# Fitting a minibinder to a heavy-metal-associated domain

The surface covered by this binder is a mostly helical patch on a heavy-metal-associated domain-containing protein from Bacteroidota. It runs from a pair of adjacent cysteines, past a glycine, an isoleucine and a tyrosine, to a group of lysines and a neighboring loop. The binder is a helical miniprotein of 83 residues.

Target sequence: MKSITSLILTLVFATNILAFTHNNDTNIHQKIEGNIVISDTVKKTYQLEKFTQSCCTGIVEYSLKKNVKGFIKAVSNTKKGQITVWYDSTKSTDKEVKEAINKTPYKVIKEIK

Starting binder: MWERIVRLLERLARRFPGDRELREEIEFFRENNFLTKKQAIWASWMFNYVIDRFRERGAERFLRENEGEIEEIRRLFEEMESQ

Modelled complex:
Amino acid sequence: MKSITSLILTLVFATNILAFTHNNDTNIHQKIEGNIVISDTVKKTYQLEKFTQSCCTGIVEYSLKKNVKGFIKAVSNTKKGQITVWYDSTKSTDKEVKEAINKTPYKVIKEIK
Amino acid sequence: MWERIVRLLERLARRFPGDRELREEIEFFRENNFLTKKQAIWASWMFNYVIDRFRERGAERFLRENEGEIEEIRRLFEEMESQ
Repeated sequence: MKSITSLILTLVFATNILAFTHNNDTNIHQKIEGNIVISDTVKKTYQLEKFTQSCCTGIVEYSLKKNVKGFIKAVSNTKKGQITVWYDSTKSTDKEVKEAINKTPYKVIKEIK
Repeated sequence: MWERIVRLLERLARRFPGDRELREEIEFFRENNFLTKKQAIWASWMFNYVIDRFRERGAERFLRENEGEIEEIRRLFEEMESQ
């Protein structure tokens, strides 16, 4: 009776430990992959001509949303005349992003960095 | 059409009175007449950007209540763009 009870408890604990470790690794791995798989997400900052007013941001962001298949989001800094664009590099290229911006009055001057 | 856009967006601004970007966007439409085809295209992009921004912020009731006017404004822009 003591031997059988001890064996059963040992197997259950060992199985639970492996399951807990596996679940933790899987959860950590999935979370890290979710955050790190941003490696297909490219972040670019562009200096734009005449990009100094809040209304300019709507025109540029809409062109990006309409014309760039991999567009994710953009953040504008009209005090510096810059826009930062996140896009999925498996769906879109830097050239396509610049072309979409250049359809607006606010032409790309250069990439920052 | 520009007055219609201004009136629509001013109603939206009364529901979101702290939104400075929206106030600037309204002034853009109030102070500008978009006479060229390219300028009308850019104006339509800004209009759609505003509508999409507020749809994402949960202004669904406003958008539903004004759906007919929004659709007509978009139709007028499409007509101008097809010239």

Every verdict on binding comes from a prediction of the interface, so structures and outcomes alike are computed, not measured. Each mutant is made from the running best and compared with it. The starting design, which fills that role first, has no reliably predicted placement on the target.

## Binder positions 45, 21 and 49

The first mutant, W45F in binder helix 3, is predicted to bind worse. Neither the tryptophan version nor the phenylalanine version docks convincingly, so there are no trustworthy contacts to explain the difference. The starting design stays.

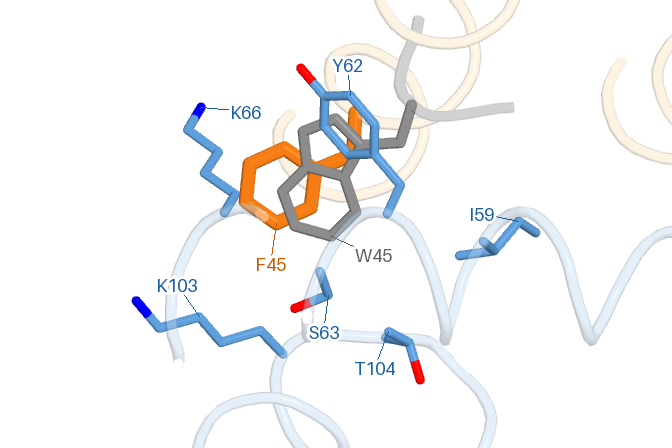
W45F is shown with target I59, Y62, S63, K66, K103 and T104, with the old side chain gray, the new one orange and target residues blue. Dashes in these pictures mark polar contacts in a single prediction; the text counts only contacts that most of the models share.

With E21L and W45Y together, the modelled interface improves, and a definite pose appears. Binder Y45 lies against target I59, Y62, S63 and K66, while L21 in helix 2 just grazes target S54 and C55. Tyrosine plausibly suits this partly greasy, partly polar spot because it combines a ring with a hydroxyl, though this mutant cannot divide the credit between the swaps. Both enter the running best.

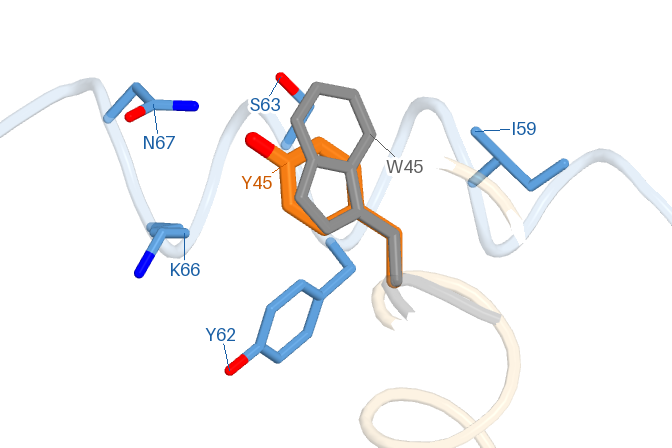
W45Y is shown with target I59, Y62, S63, K66 and N67, the old binder laid onto the new pose.

Y49S is predicted to strengthen binding. The binder's tyrosine rests on target G58 and E61 and hydrogen-bonds to E61; the serine gives up E61 and touches G58 and Y62 as the pose shifts. Glycine has no side chain, so a small residue opposite it may let the helices settle together, which could be worth more than the lost hydrogen bond. S49 is carried forward.

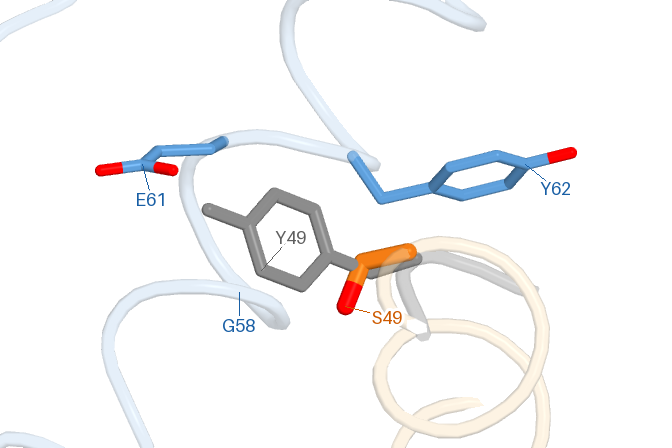
Y49S is shown with target G58, E61 and Y62.

## Binder helices 2 and 3

E27R leaves computed binding about the same. The pose moves, but neither glutamate nor arginine at this helix 2 position keeps a steady hold on the target, which may be why reversing the charge matters so little. The swap is not kept.

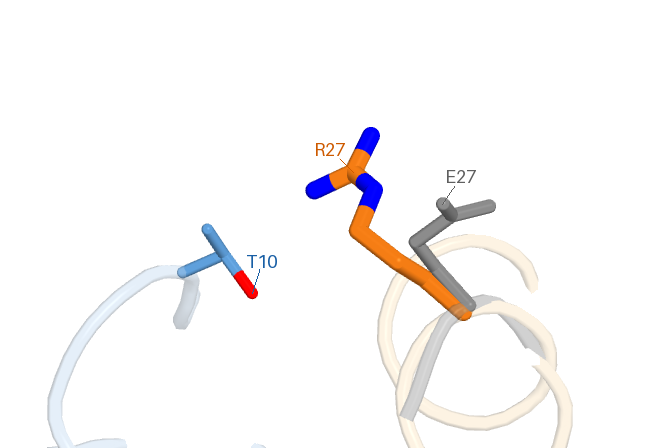
E27R is shown with target T10, the old binder laid onto the new pose.

For E24A with W42N, computed binding goes down sharply. Binder E24 hydrogen-bonds to target S54, whereas alanine only brushes C55. Binder W42 spreads over target I59, T104 and P105 and hydrogen-bonds to the backbone of K103; asparagine retains only P105. Either loss could be costly, and both swaps are discarded.

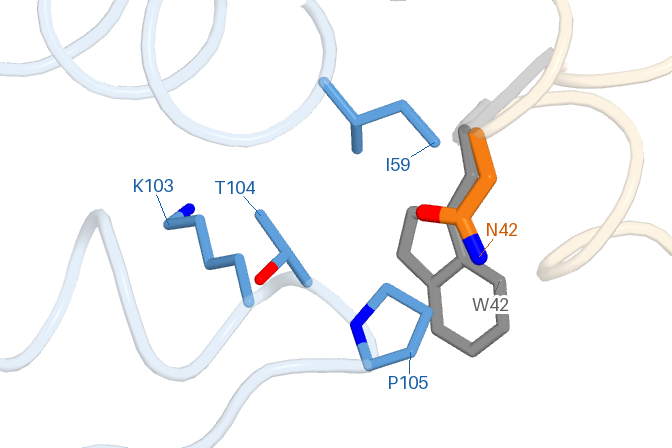
W42N is shown with target I59, K103, T104 and P105, the old binder laid onto the new pose.

The modelled interaction is essentially unchanged by E56A. Binder position 56 has no lasting target contact before or after. Elsewhere, binder Y45 gains a hydrogen bond to target N67, without a clear benefit, and the running best stands.

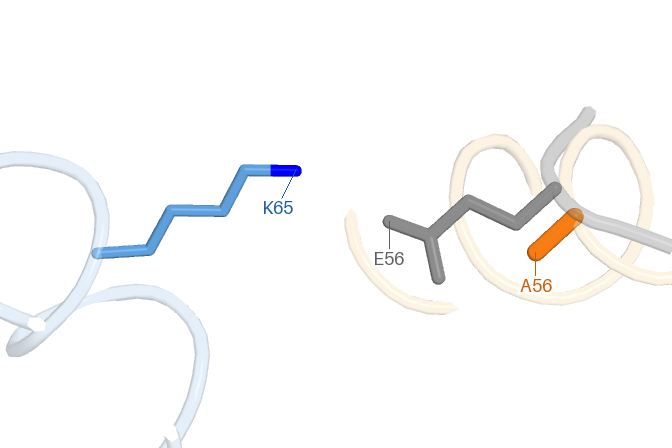
E56A is shown with target K65.

A mutant combining E25Q, F28P, N48L and S49P is predicted to bind far worse. In the running best, binder E25 touches target C55, F28 covers C55 and C56, N48 meets Y62, and S49 meets G58 and Y62. The mutant has no dependable pose and is dropped. Proline lacks the backbone NH that a helix needs, so distortion of helices 2 and 3 is a reasonable suspicion, but no single swap can be blamed.

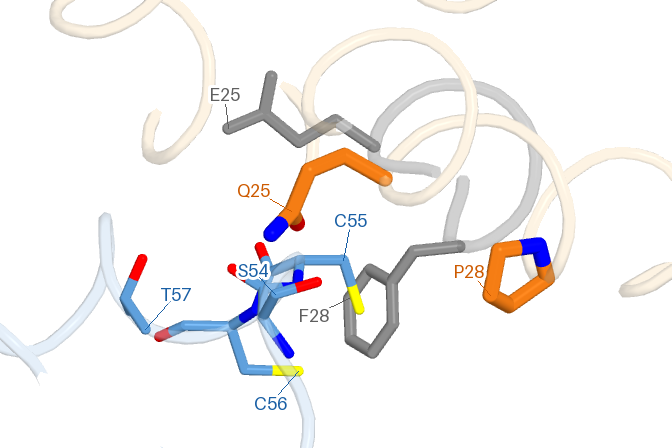
F28P and E25Q are shown with target S54, C55, C56 and T57, the mutant laid onto the earlier design's pose.

E25K alone is predicted to weaken binding greatly. The binder's glutamate sits against target C55, and with lysine the model no longer places the binder with confidence. The longer, positive side chain may fit poorly beside the cysteines, although that packing contact does not establish a need for negative charge. E25 stays.

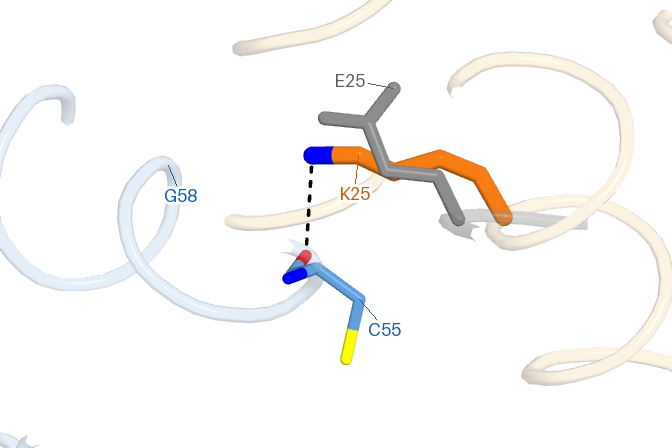
E25K is shown with target C55 and G58.

## Binder helix 1 and the start of helix 3

Computed binding goes up with W2H, R15E, Q39E and I41L, and this mutant becomes the running best. None of these binder positions contacts the target steadily, before or after. Binder Y45 gains the hydrogen bond to target N67, but that bond also appears with E56A, where the prediction hardly moves. The contacts therefore do not explain the gain; an indirect effect on the binder's fold or charge is possible.

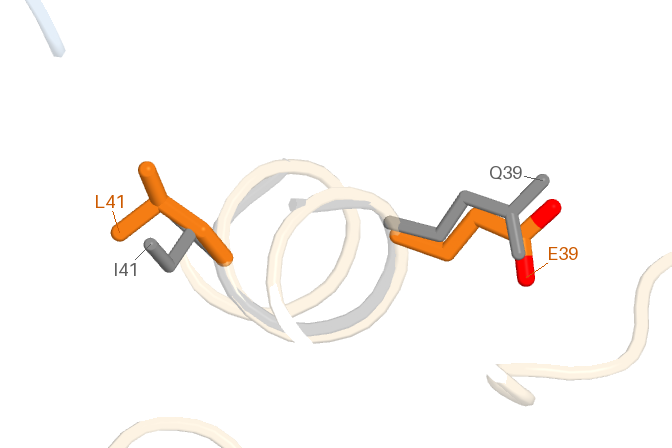
Q39E and I41L are shown with the old binder laid onto the new pose and no target residue near enough to draw.

## Opposite target I59 and Y62

When W42K and Y45I are combined, the modelled interface deteriorates badly. Binder W42 normally links target I59 with K103, T104 and P105, while Y45 lies along I59, Y62, S63 and K66 and bonds to N67. The mutant loses its defined pose and is set aside. Lysine and isoleucine probably cannot replace those broad rings, though their separate effects are unknown.

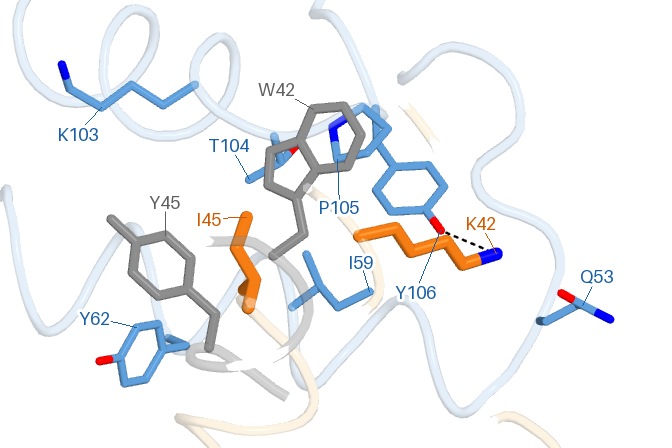
Y45I and W42K are shown with target Q53, I59, Y62, K103, T104, P105 and Y106.

The mutant carrying R20H and Y45Q is predicted to bind much worse, and no reliable docking remains. Binder R20 has no steady target contact to lose, which makes the removal of Y45 the likelier cause. Glutamine can form hydrogen bonds but has no ring to lay against target I59 and Y62. Neither swap is kept.

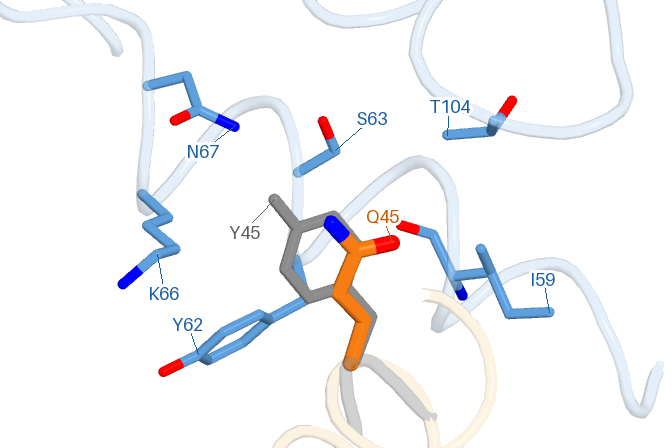
Y45Q is shown with target I59, Y62, S63, K66, N67 and T104, the mutant laid onto the earlier design's pose.

## Around target S54 and the cysteines

With L21E, which restores the starting residue, the modelled interaction gets much weaker. The binder's leucine packs against target S54, whereas glutamate only skims S54 and T57, and binder F28 also loses target C56. This single swap shows that the leucine matters in the current design, perhaps because a nonpolar side chain seats helix 2 better than a charged one that prefers water. L21 is retained.

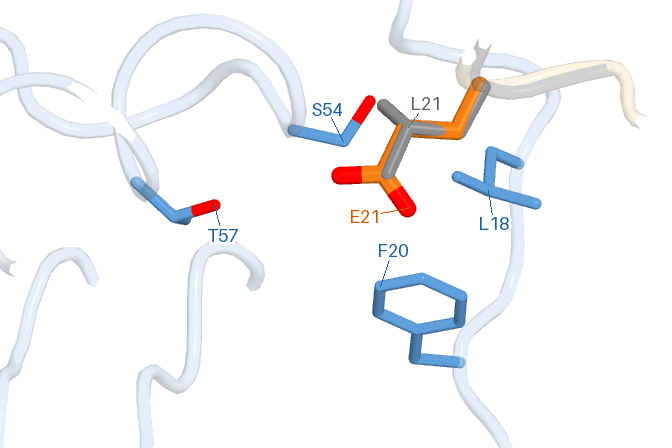
L21E is shown with target L18, F20, S54 and T57, the old binder laid onto the new pose.

Together, L21P, F28Y, Y45V and D52E are predicted to weaken binding severely. They alter the binder's contacts with target S54, C56 and the patch around Y62, along with the salt bridge from binder D52 to target K65. No credible pose survives, and the mutant is rejected. A helix proline and the missing ring at 45 are both plausible causes.

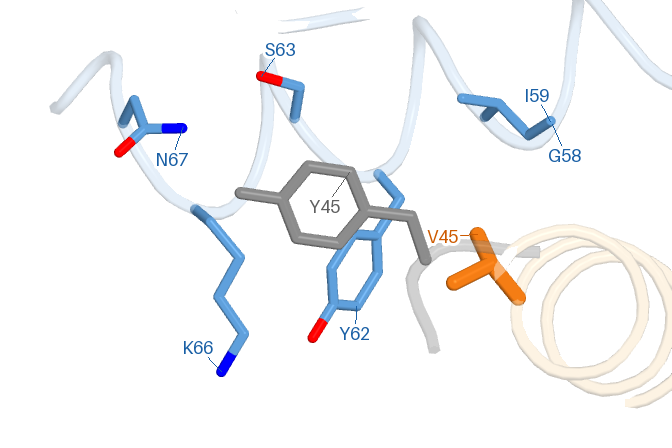
Y45V is shown with target G58, I59, Y62, S63, K66 and N67.

Computed binding goes down steeply with E25P, so the glutamate remains. Proline loses the contact with target C55, and the pose shifts: binder L21 leaves target S54, F28 leaves C56, and W42 leaves I59. Such widespread losses suggest that disturbing helix 2 unseats more than the swapped residue.

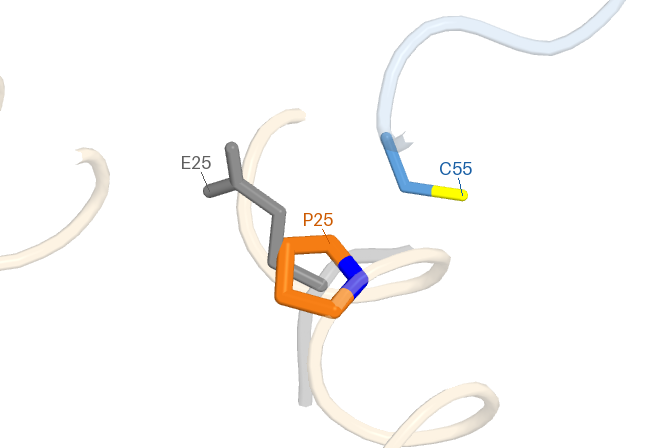
E25P is shown with target C55.

F28Y on its own is predicted to bind about as well as the running best. Like the binder's phenylalanine, tyrosine covers target C56, and it also reaches I59. The shared ring seems to do the useful work, and the extra contact brings no clear gain. F28 stays.

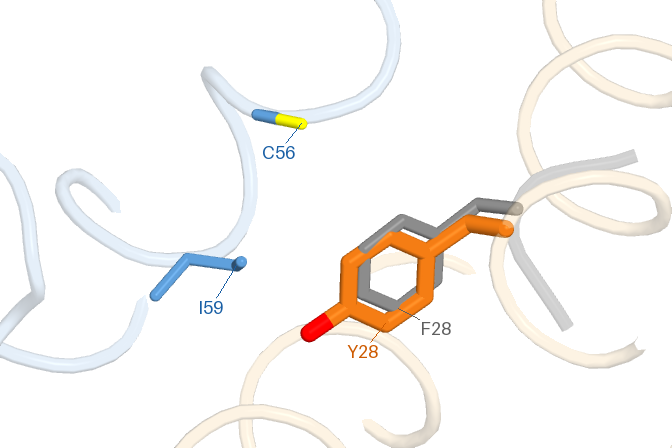
F28Y is shown with target C56 and I59.

## Along target G58 to K65

Pairing Y45Q with M46Y makes the modelled interaction far weaker. Binder M46 ordinarily fits against target C56 and I59, next to Y45, but the mutant has no secure placement. A ring at 46 evidently does not make up for removing the one at 45. Since the other Y45Q mutant also fares badly, M46Y cannot be judged separately, and both swaps are dropped.

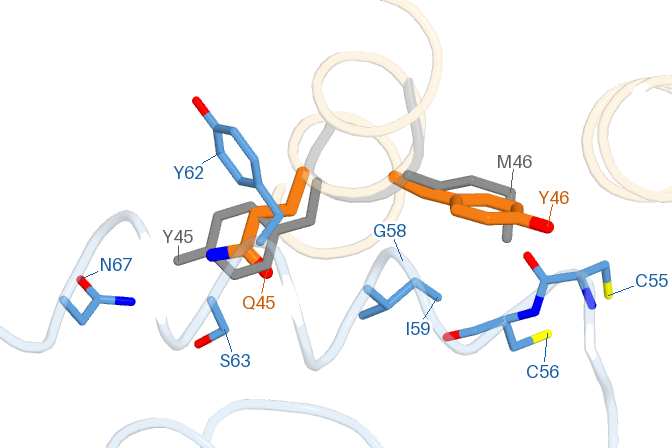
Y45Q and M46Y are shown with target C55, C56, G58, I59, Y62, S63 and N67, the mutant laid onto the earlier design's pose.

S49T with D52E is predicted to bind far worse, despite the modest chemical changes, and is not adopted. Binder T49 still touches target G58 and adds a hydrogen bond to its backbone, while E52 preserves the salt bridge to target K65. These contacts do not account for the drop. Each side chain grows by one carbon, so crowding is possible, but neither swap is tested alone.

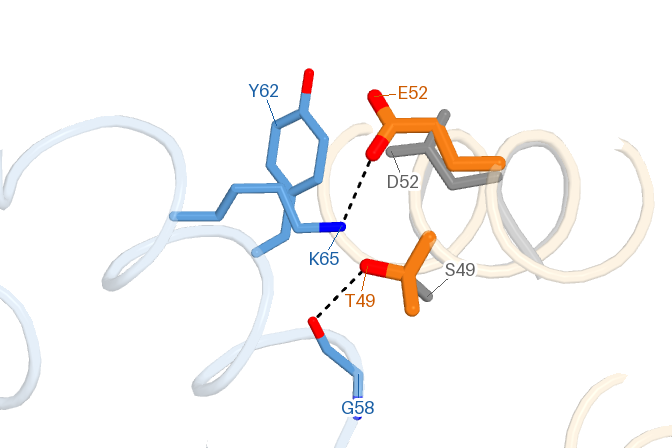
S49T and D52E are shown with target G58, Y62 and K65.

## What this target wants from a binder

The best design overall carries W2H, R15E, E21L, Q39E, I41L, W45Y and Y49S. It has a confidently modelled interface and is predicted to bind far better than the start.

Final binder: MHERIVRLLERLAREFPGDRLLREEIEFFRENNFLTKKEALWASYMFNSVIDRFRERGAERFLRENEGEIEEIRRLFEEMESQ

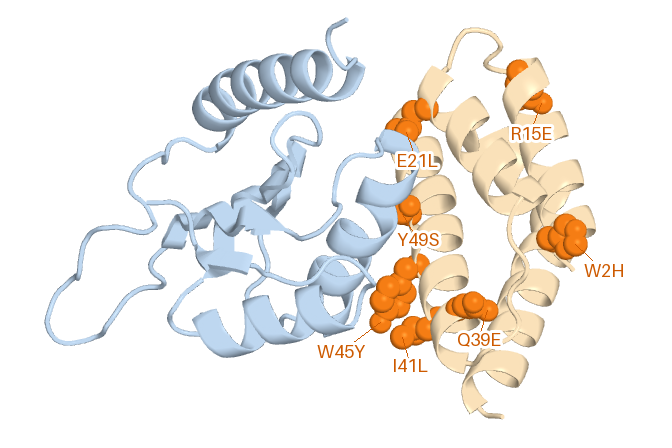
The whole final complex is shown with the target pale blue, the binder pale orange and side chains that differ from the start as orange spheres.

On binder helix 3, the predictions favor tyrosine at 45, lying across target I59, Y62, S63 and K66 with a hydrogen bond to N67, and a small serine at 49 facing target G58. Binder W42 offers a broad ring to target I59, T104 and P105 and bonds to the K103 backbone. Around these, binder M46 meets target C56 and I59, N48 meets Y62, and D52 pairs with K65. The case for keeping W42, M46, N48 and D52 rests on their contacts and on combined swaps only.

On binder helix 2, the predictions favor leucine at 21 against target S54, glutamate at 25 against C55, and an aromatic ring at 28, either phenylalanine or tyrosine, against C56. Binder E24 supplies a hydrogen bond to target S54, though it too is never changed alone.

The models argue against glutamate at binder position 21, lysine or proline at 25, and a bulky tyrosine at 49. They also give reason to avoid other prolines in the contacting helices and nonaromatic residues at 42 or 45. An added hydrogen bond or contact does not by itself mean better predicted binding; the fit of both helices against the target appears to matter more.